Side-chain replacements in a minibinder for a Thermotogota AAA+ ATPase domain-containing protein

The target is an AAA+ ATPase domain-containing protein from Thermotogota, possibly a single domain of it.

Target sequence: MKGIFLTGDKGVGKSTIVKNLMQHFPGYGFLTFFDSSKSELILKIIGGQSFLIARRNSTGKMEPVKTGFDSVARKLEEFDPGEKLLIIDELGSLELCSKKFQEEVKNLLLKSRFFLCVIQKRENEFIKSLLKIEDTTLITVTKTNRNYLVNLLFEKIKGS

Starting binder sequence: MITITLEEDKDGNLTIVVKKGKQEVTFTFKPSGIVEVTGDKTRTFPAPKIKKPKKIFKILAEALDRYGEDFDEFADELAEDLKKL

Here is the predicted structure of the unmutated complex.
């Protein structure tokens, strides 16, 4: 198996699962999170730099920062995945602003030995393209299964 | 691509659905200790020693690595491994 995609509703616990697994498996890739005011979305390369990738406009809508995504794409191009677990948390619709970022993420998933990639529940053309990668498993996180999934994912990553 | 759905209902039934394209296998673990396997045909067997979901997930993960593309073989191997718990 090449990798696992996690999906599910906002706030269901997807990032908590990822954080728990990262305590046991050294990884590379990137994480996304909001700042304390929830007005800016930050992408942090694991063990590396942070980038602004979105901010709220005056109407409260999150707008992508294309130059942020393009800067991340240049950093990802330099990665050699090696034997480490690739971790990506989370991909959504904002990434549609940068074809270069989309291409580099797909290349990174394909080059990795094994990946854990969190995607938003609503599909788009970028996410659809990732779901076409062969030898992958899609798992939906729910409130009732999230604790069981930590154990399943631990066993699958350990045996990879 | 394989899709896994895992749910525990209010009655304690643990349901694991494994899909690839139009193929689907469902495992239902009942509190009574009965396991029901539903695919093209339904199989039922007692597995009263299955008390901890963690062991089920280890066996599921291993079976997916070997048999996830042949669902008849996957269902049979997973059922045989579960009987050994």
């Amino acid at each position: 198996m090449k990798g696992i995609f996690l999906t599910g509703d906002k706030g269901v616990g997807k990032s908590t699962i990822v954080k728990n697994l990262m305590q046991h498996f050294p990884g590379y890739g990137f994480l996304t999170f909001f700042d304390s005011s929830k007005s800016e979305l930050i992408l942090k390369i694991i063990g590396g730099q942070s980038f602004l990738i979105a901010r709220r406009n005056s109407t409260g809508k999150m707008e992508p920062v294309k130059t942020g995504f393009d800067s991340v794409a240049r950093k990802l191009e330099e990665f050699d995945p090696g034997e480490k677990l690739l971790i990506i948390d989370e991909l959504g619709s904002l990434e549609l602003c940068s074809k270069k970022f989309q291409e580099e993420v797909k290349n990174l998933l394909l080059k990795s030995r094994f990946f854990l990639c969190v995607i938003q529940k609503r599909e788009n053309e970028f996410i659809k393209s990732l779901l076409k990668i062969e030898d992958t498993t899609l798992i939906t996180v729910t409130k009732t299964n999230r604790n069981y999934l930590v154990n399943l994912l631990f066993e699958k990553i350990k045996g990879s | 691509m394989i899709t896994i759905t895992l749910e525990e209902d209010k009655d304690g039934n643990l349901t694991i659905v494994v899909k690839k394209g139009k193929q689907e296998v469902t495992f239902t673990f009942k509190p009574s200790g009965i396991v029901e396997v539903t695919g093209d045909k339904t199989r039922t067997f007692p597995a009263p020693k299955i008390k901890k979901p963690k062991k089920i997930f280890k066996i599921l993960a291993e079976a997916l690595d070997r048999y996830g593309e042949d669902f008849d073989e996957f269902a049979d191997e997973l059922a045989e491994d579960l009987k050994k718990l």

Every structure and outcome described here is a computational prediction, not a laboratory measurement.

Step 1 makes the replacements I2M, L6Y and E8W. The variant's affinity probably sinks far below that of the parent, the best design so far. In the parent's first strand, Ile2 forms backbone hydrogen bonds with target Thr136 and Leu138, Leu6 lies against target Asn145 and Tyr148, and Glu8 hydrogen-bonds to that tyrosine. The variant cannot be placed reliably on the target. Two new aromatic rings may crowd Tyr148, but no single replacement can be blamed.

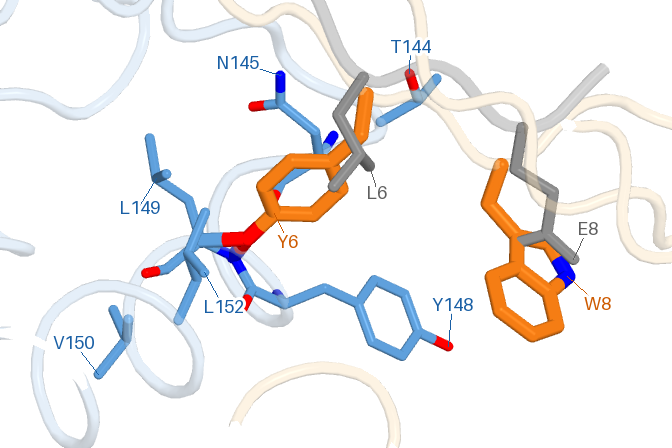
Close-up of L6Y and E8W near target Asn145, Tyr148 and Leu149, with old side chains gray, new ones orange and target residues blue. Only one of the repeated predictions is pictured each time, with dashes for its possible hydrogen bonds; the text follows the consensus of the predictions, so the two can differ.

Step 2 combines E7N, E8R and K54R. Predicted association is strongly disfavored relative to the parent. Binder Glu7 hydrogen-bonds to Thr142 and Thr144 in a target loop, while Lys54, in the binder's first helix, only grazes target Glu155. No dependable complex emerges. Shortening residue 7 and reversing the charge at 8 plausibly disrupts the strand's hydrogen bonds.

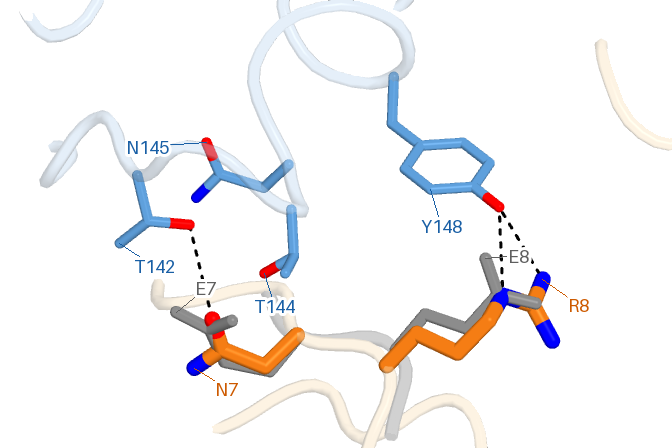
Close-up of E7N and E8R near target Thr142, Thr144 and Tyr148.

Step 3 introduces M1I, I4V and E7I. The predicted strength of binding shrinks sharply. The parent's terminal Met1 rests on target Leu131 and Leu138, and Ile4 touches target Thr137 while pairing its backbone with Leu138. The variant's position is uncertain. Its shorter side chains at 1 and 4 may pack less fully, and isoleucine at 7 has no side-chain group for hydrogen bonding.

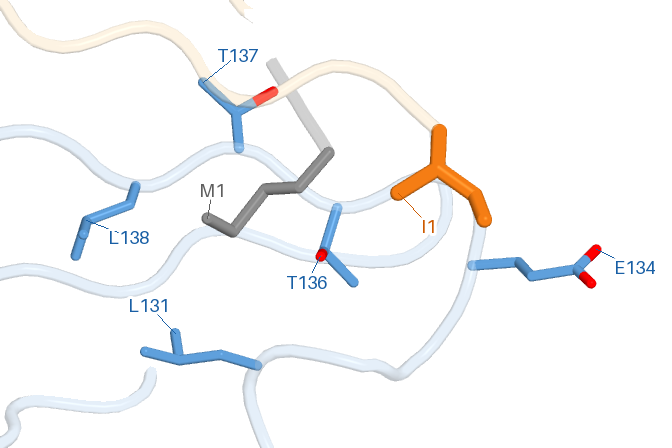
Close-up of M1I near target Leu131, Thr136 and Leu138.

Step 4 brings E7S, E8Y and K54M. The binder is expected to hold the target far more loosely than the parent does, and no clear binding arrangement is found. As in step 2, both strand glutamates are removed. Serine and tyrosine can form hydrogen bonds, but perhaps lack the reach or geometry to meet the same target groups.

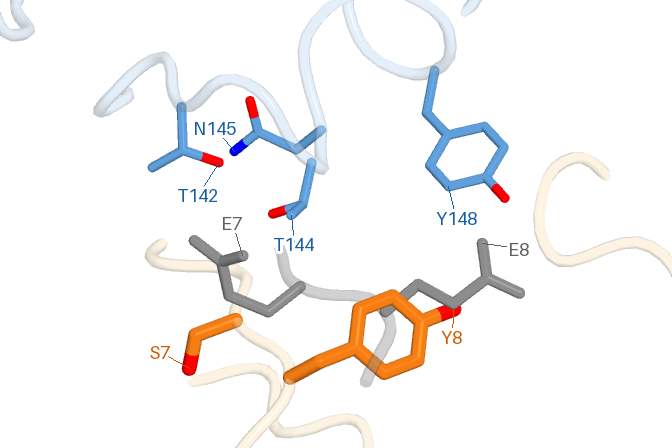
Close-up of E7S and E8Y near target Thr142, Thr144 and Tyr148.

Step 5 makes one replacement, F57M, in the first helix. Its computed effect on binding is highly favorable. Methionine touches the same residues of the target helix as phenylalanine does, Tyr148, Asn151 and Leu152, and binder Lys54 gains a contact with Asn151. So similar a set of contacts does not fully explain the gain, although a flexible chain may fit this surface better than a rigid ring. This variant becomes the parent.

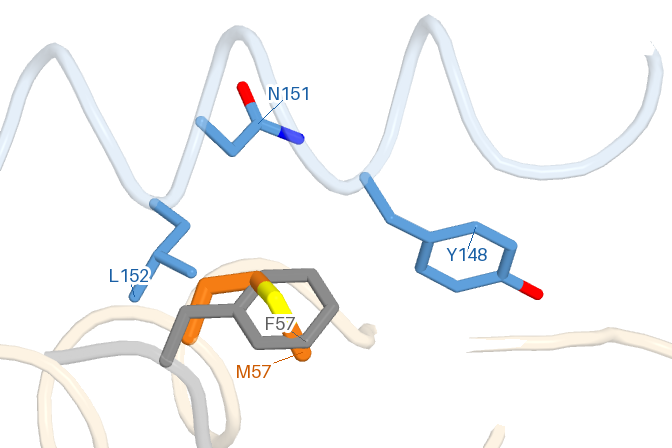
Close-up of F57M near target Tyr148, Asn151 and Leu152.

Step 6 combines E8S, M57L and L60M. Affinity probably falls well below the new parent's. In that design, Met57 and Leu60 both lie against target Leu152; the variant has no reliable placement. The helix replacements preserve hydrophobicity but move the side-chain branch from position 60 to 57, which could spoil the fit. The loss of Glu8 could equally be responsible.

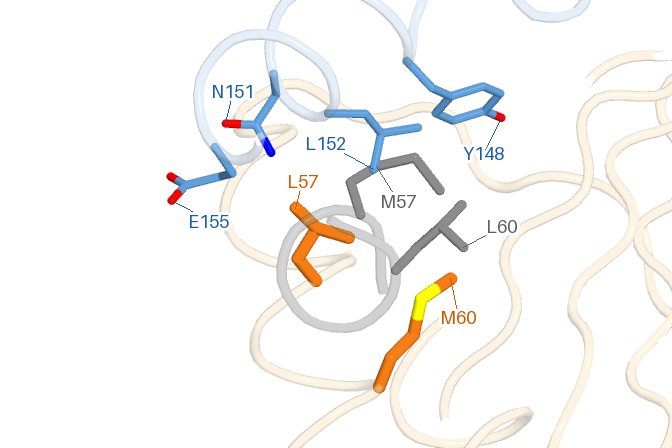
Close-up of M57L and L60M near target Tyr148, Asn151 and Leu152.

Step 7 introduces I4V, L60V and L64Y. Association is predicted to be much less favorable than for the parent, and the modelled complex is untrustworthy. The valines may leave gaps where Ile4 meets target Thr137 and Leu60 meets target Leu152. Tyrosine also adds bulk at helix position 64, where leucine scarcely reaches the target's Met1. These effects cannot be separated.

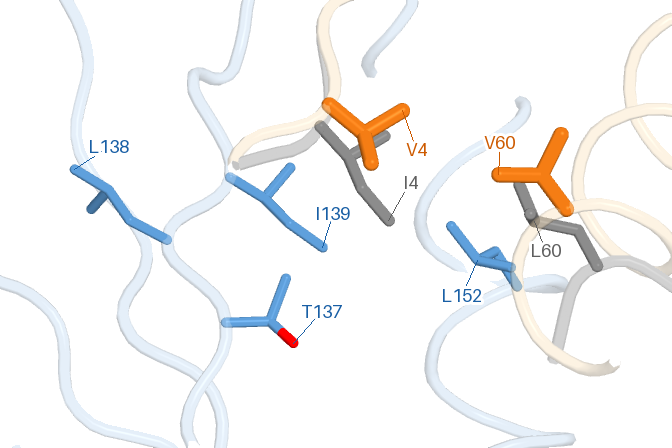
Close-up of I4V and L60V near target Thr137, Leu138 and Leu152.

Step 8 makes T3I, L6M and D65S. The predicted strength of binding grows. Met6 retains the backbone hydrogen bond to target Asn145 and the packing against Asn145 and Tyr148, and it also reaches target Leu149. In the binder helix, Ser65 hydrogen-bonds to target Lys156, replacing a salt bridge. Strand residue 3 only brushes target Leu138 before and after. Elsewhere, the Glu8 backbone gains a hydrogen bond to target Thr144, and Lys54 loses its contact with target Asn151. Methionine's longer reach is a plausible contributor, but the gain belongs to the three replacements together, and all are carried into the new parent.

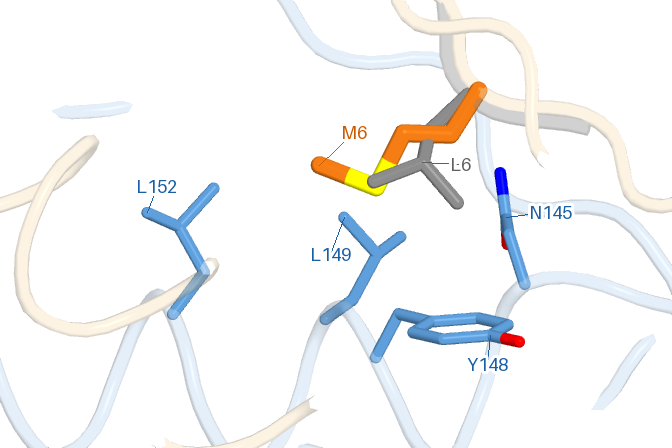
Close-up of L6M near target Asn145, Tyr148 and Leu149.

Step 9 combines M6N, E8W and S65Q. In the prediction, the binder grips the target much more weakly than the parent does and finds no well-defined position. Asparagine puts a short polar group where Met6 meets target Tyr148 and Leu149, tryptophan removes the Glu8 carboxylate, and glutamine lengthens the side chain facing target Lys156. Any of these might cause the loss.

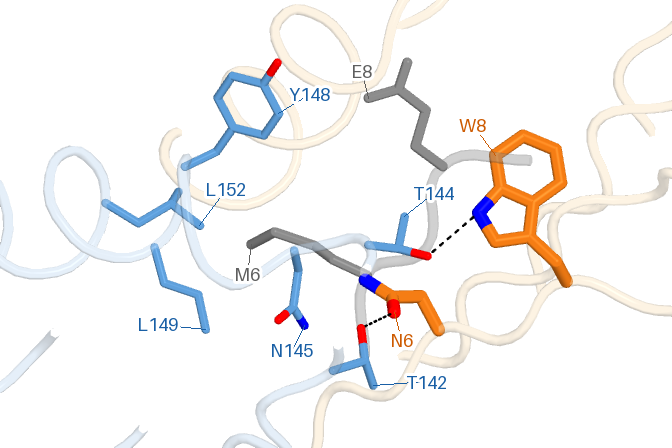
Close-up of M6N and E8W near target Thr144, Tyr148 and Leu149.

Step 10 makes A61E alone. The computed effect on binding is strongly unfavorable. Ala61, in the binder helix, sits against target Glu155 and Lys156. Glutamate could in principle pair with the lysine, yet no credible complex results. The likely explanation is too little room, perhaps compounded by repulsion from Glu155.

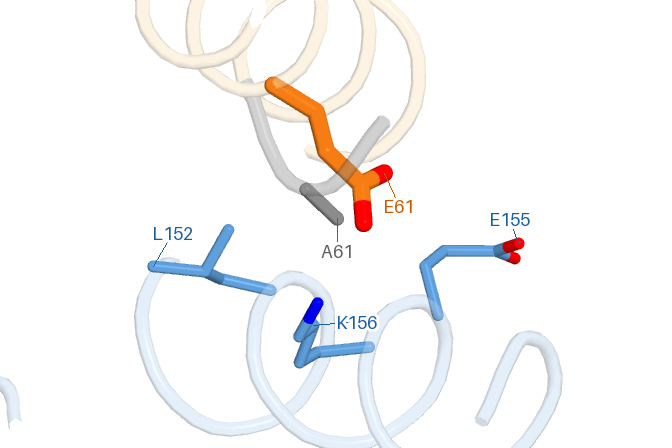
Close-up of A61E near target Leu152, Glu155 and Lys156.

Step 11 introduces S65Y. The variant's affinity probably drops far below the parent's. Tyr65 rests against target Lys156, but the hydrogen bond made by serine is gone. Aspartate and serine both offer the lysine an oxygen close to the binder backbone, which suggests that a compact polar partner suits this site better than a ring.

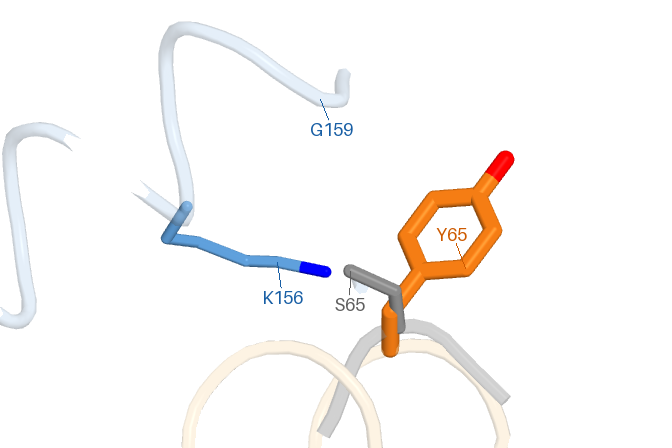
Close-up of S65Y near target Lys156 and Gly159.

Step 12 makes M6H. Modelled association is heavily disfavored relative to the parent. The Met6 contacts with target Asn145, Tyr148 and Leu149 give way to an unresolved interface. This single replacement shows that position 6 is sensitive in its own right. Leucine and methionine are accommodated, while variants with histidine, asparagine or tyrosine fare poorly, so an aliphatic side chain appears to be preferred.

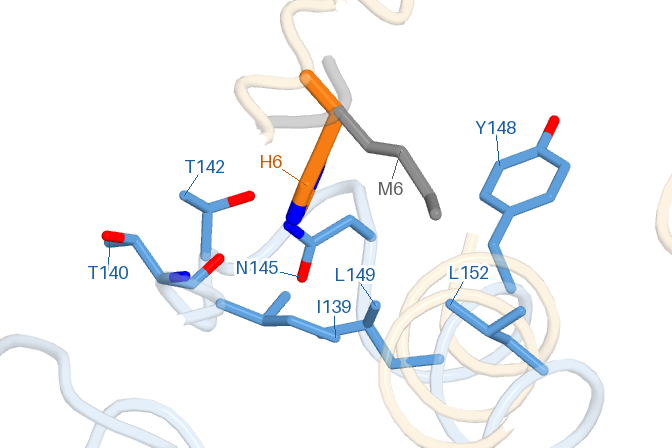
Close-up of M6H, with the variant laid onto the parent's pose, near target Asn145, Tyr148 and Leu149.

Step 13 combines M1Q, L14E and A61F. Predicted binding strength shrinks greatly, and the variant's placement is unreliable. In this parent, Met1 nestles among target Phe5, Leu131, Thr136 and Leu138, and Leu14, on the second strand, touches target Tyr148. Both largely nonpolar contacts receive polar side chains. Phenylalanine may also overfill position 61, consistent with step 10.

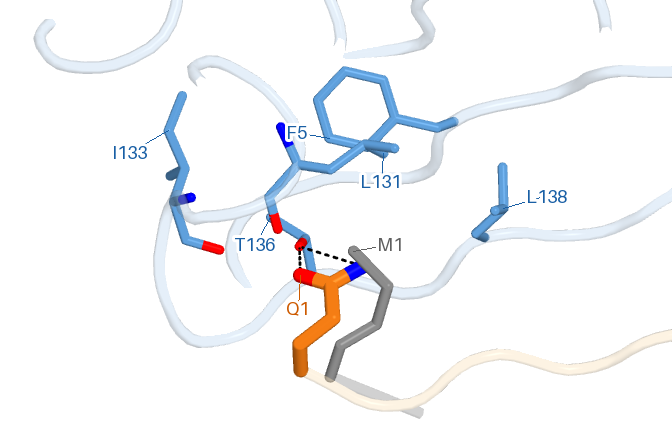
Close-up of M1Q near target Phe5, Leu131 and Leu138.

Step 14 introduces E8P. The binder is expected to hold on far less tightly than the parent does. Pro8 touches target Thr144 and Tyr148 but loses the hydrogen bonds to both, as might be expected without a backbone NH or a carboxylate. Binder Glu7 also loses its packing against target Thr142, and Ser65 its bond to target Lys156. Binder Glu69 gains a hydrogen bond to the backbone of target Asp135, but approaches that residue's like charge. The disturbance thus seems to spread across the interface.

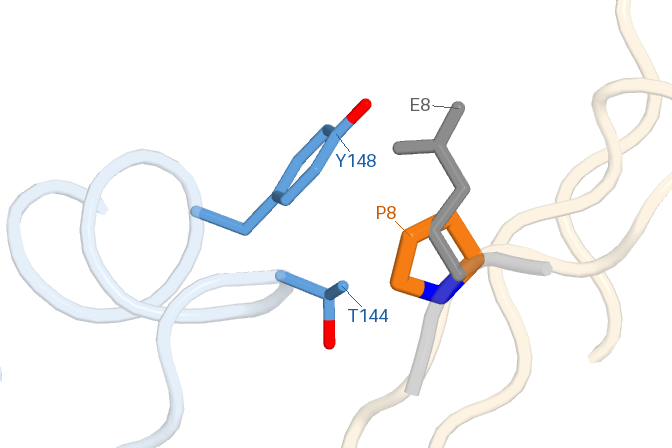
Close-up of E8P near target Thr144 and Tyr148.

Step 15 makes K58M. Its predicted effect on binding is markedly unfavorable. Lys58, in the binder helix, lies against target Glu155, whereas the methionine variant yields no dependable complex. Although the parent shows no salt bridge here, the positive charge may help beside the acidic residue.

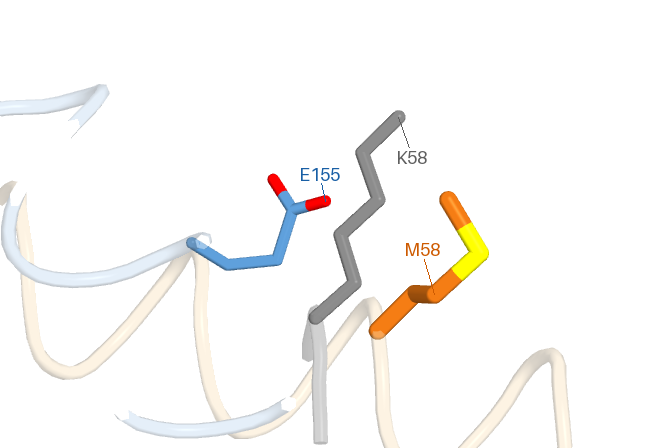
Close-up of K58M near target Glu155.

Step 16 introduces L14Y. Affinity probably sinks far beneath the parent's. Leu14 is one of several binder residues gathered around target Tyr148, and with tyrosine in its place the binder cannot be positioned with assurance. The ring may crowd this cluster or disturb the binder's own packing.

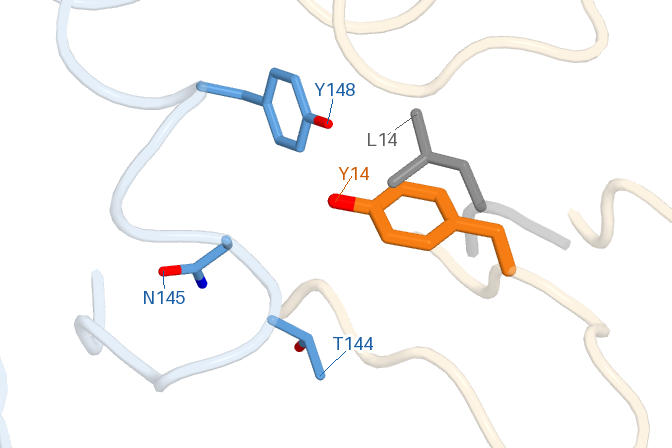
Close-up of L14Y near target Thr144, Asn145 and Tyr148.

The best design is the product of step 8, carrying T3I, L6M, F57M and D65S. Its interface is modelled with confidence, and it is predicted to bind far better than the starting design.

Final binder sequence: MIIITMEEDKDGNLTIVVKKGKQEVTFTFKPSGIVEVTGDKTRTFPAPKIKKPKKIMKILAEALSRYGEDFDEFADELAEDLKKL

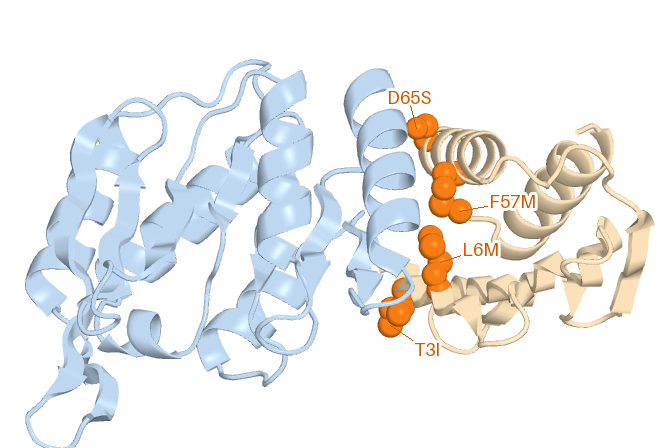
The whole final complex, with the target pale blue, the binder pale orange and side chains that differ from the start shown as orange spheres.

Against this target, the predictions favor a binder that pairs a strand with one part of the surface and lays a helix along another. The backbones of binder Ile2 and Ile4 pair with the target strand spanning Thr136 to Leu138, while Met1 covers the adjoining hydrophobic patch. Glutamates at 7 and 8 supply hydrogen bonds to target Thr142, Thr144 and Tyr148, although only position 8 is tested alone.

Around target Tyr148, Leu149 and Leu152, the predictions favor aliphatic side chains: methionine at binder positions 6 and 57 and leucine at 14 and 60, with the clearest evidence for Met57. Toward target Glu155 and Lys156, they favor lysine at 58, a small residue at 61 and a short hydrogen-bonding side chain at 65. The choices to avoid are aromatic rings at 6, 14, 57 and 65, polar groups at 6, proline at 8, a long acidic side chain at 61 and loss of the lysine at 58.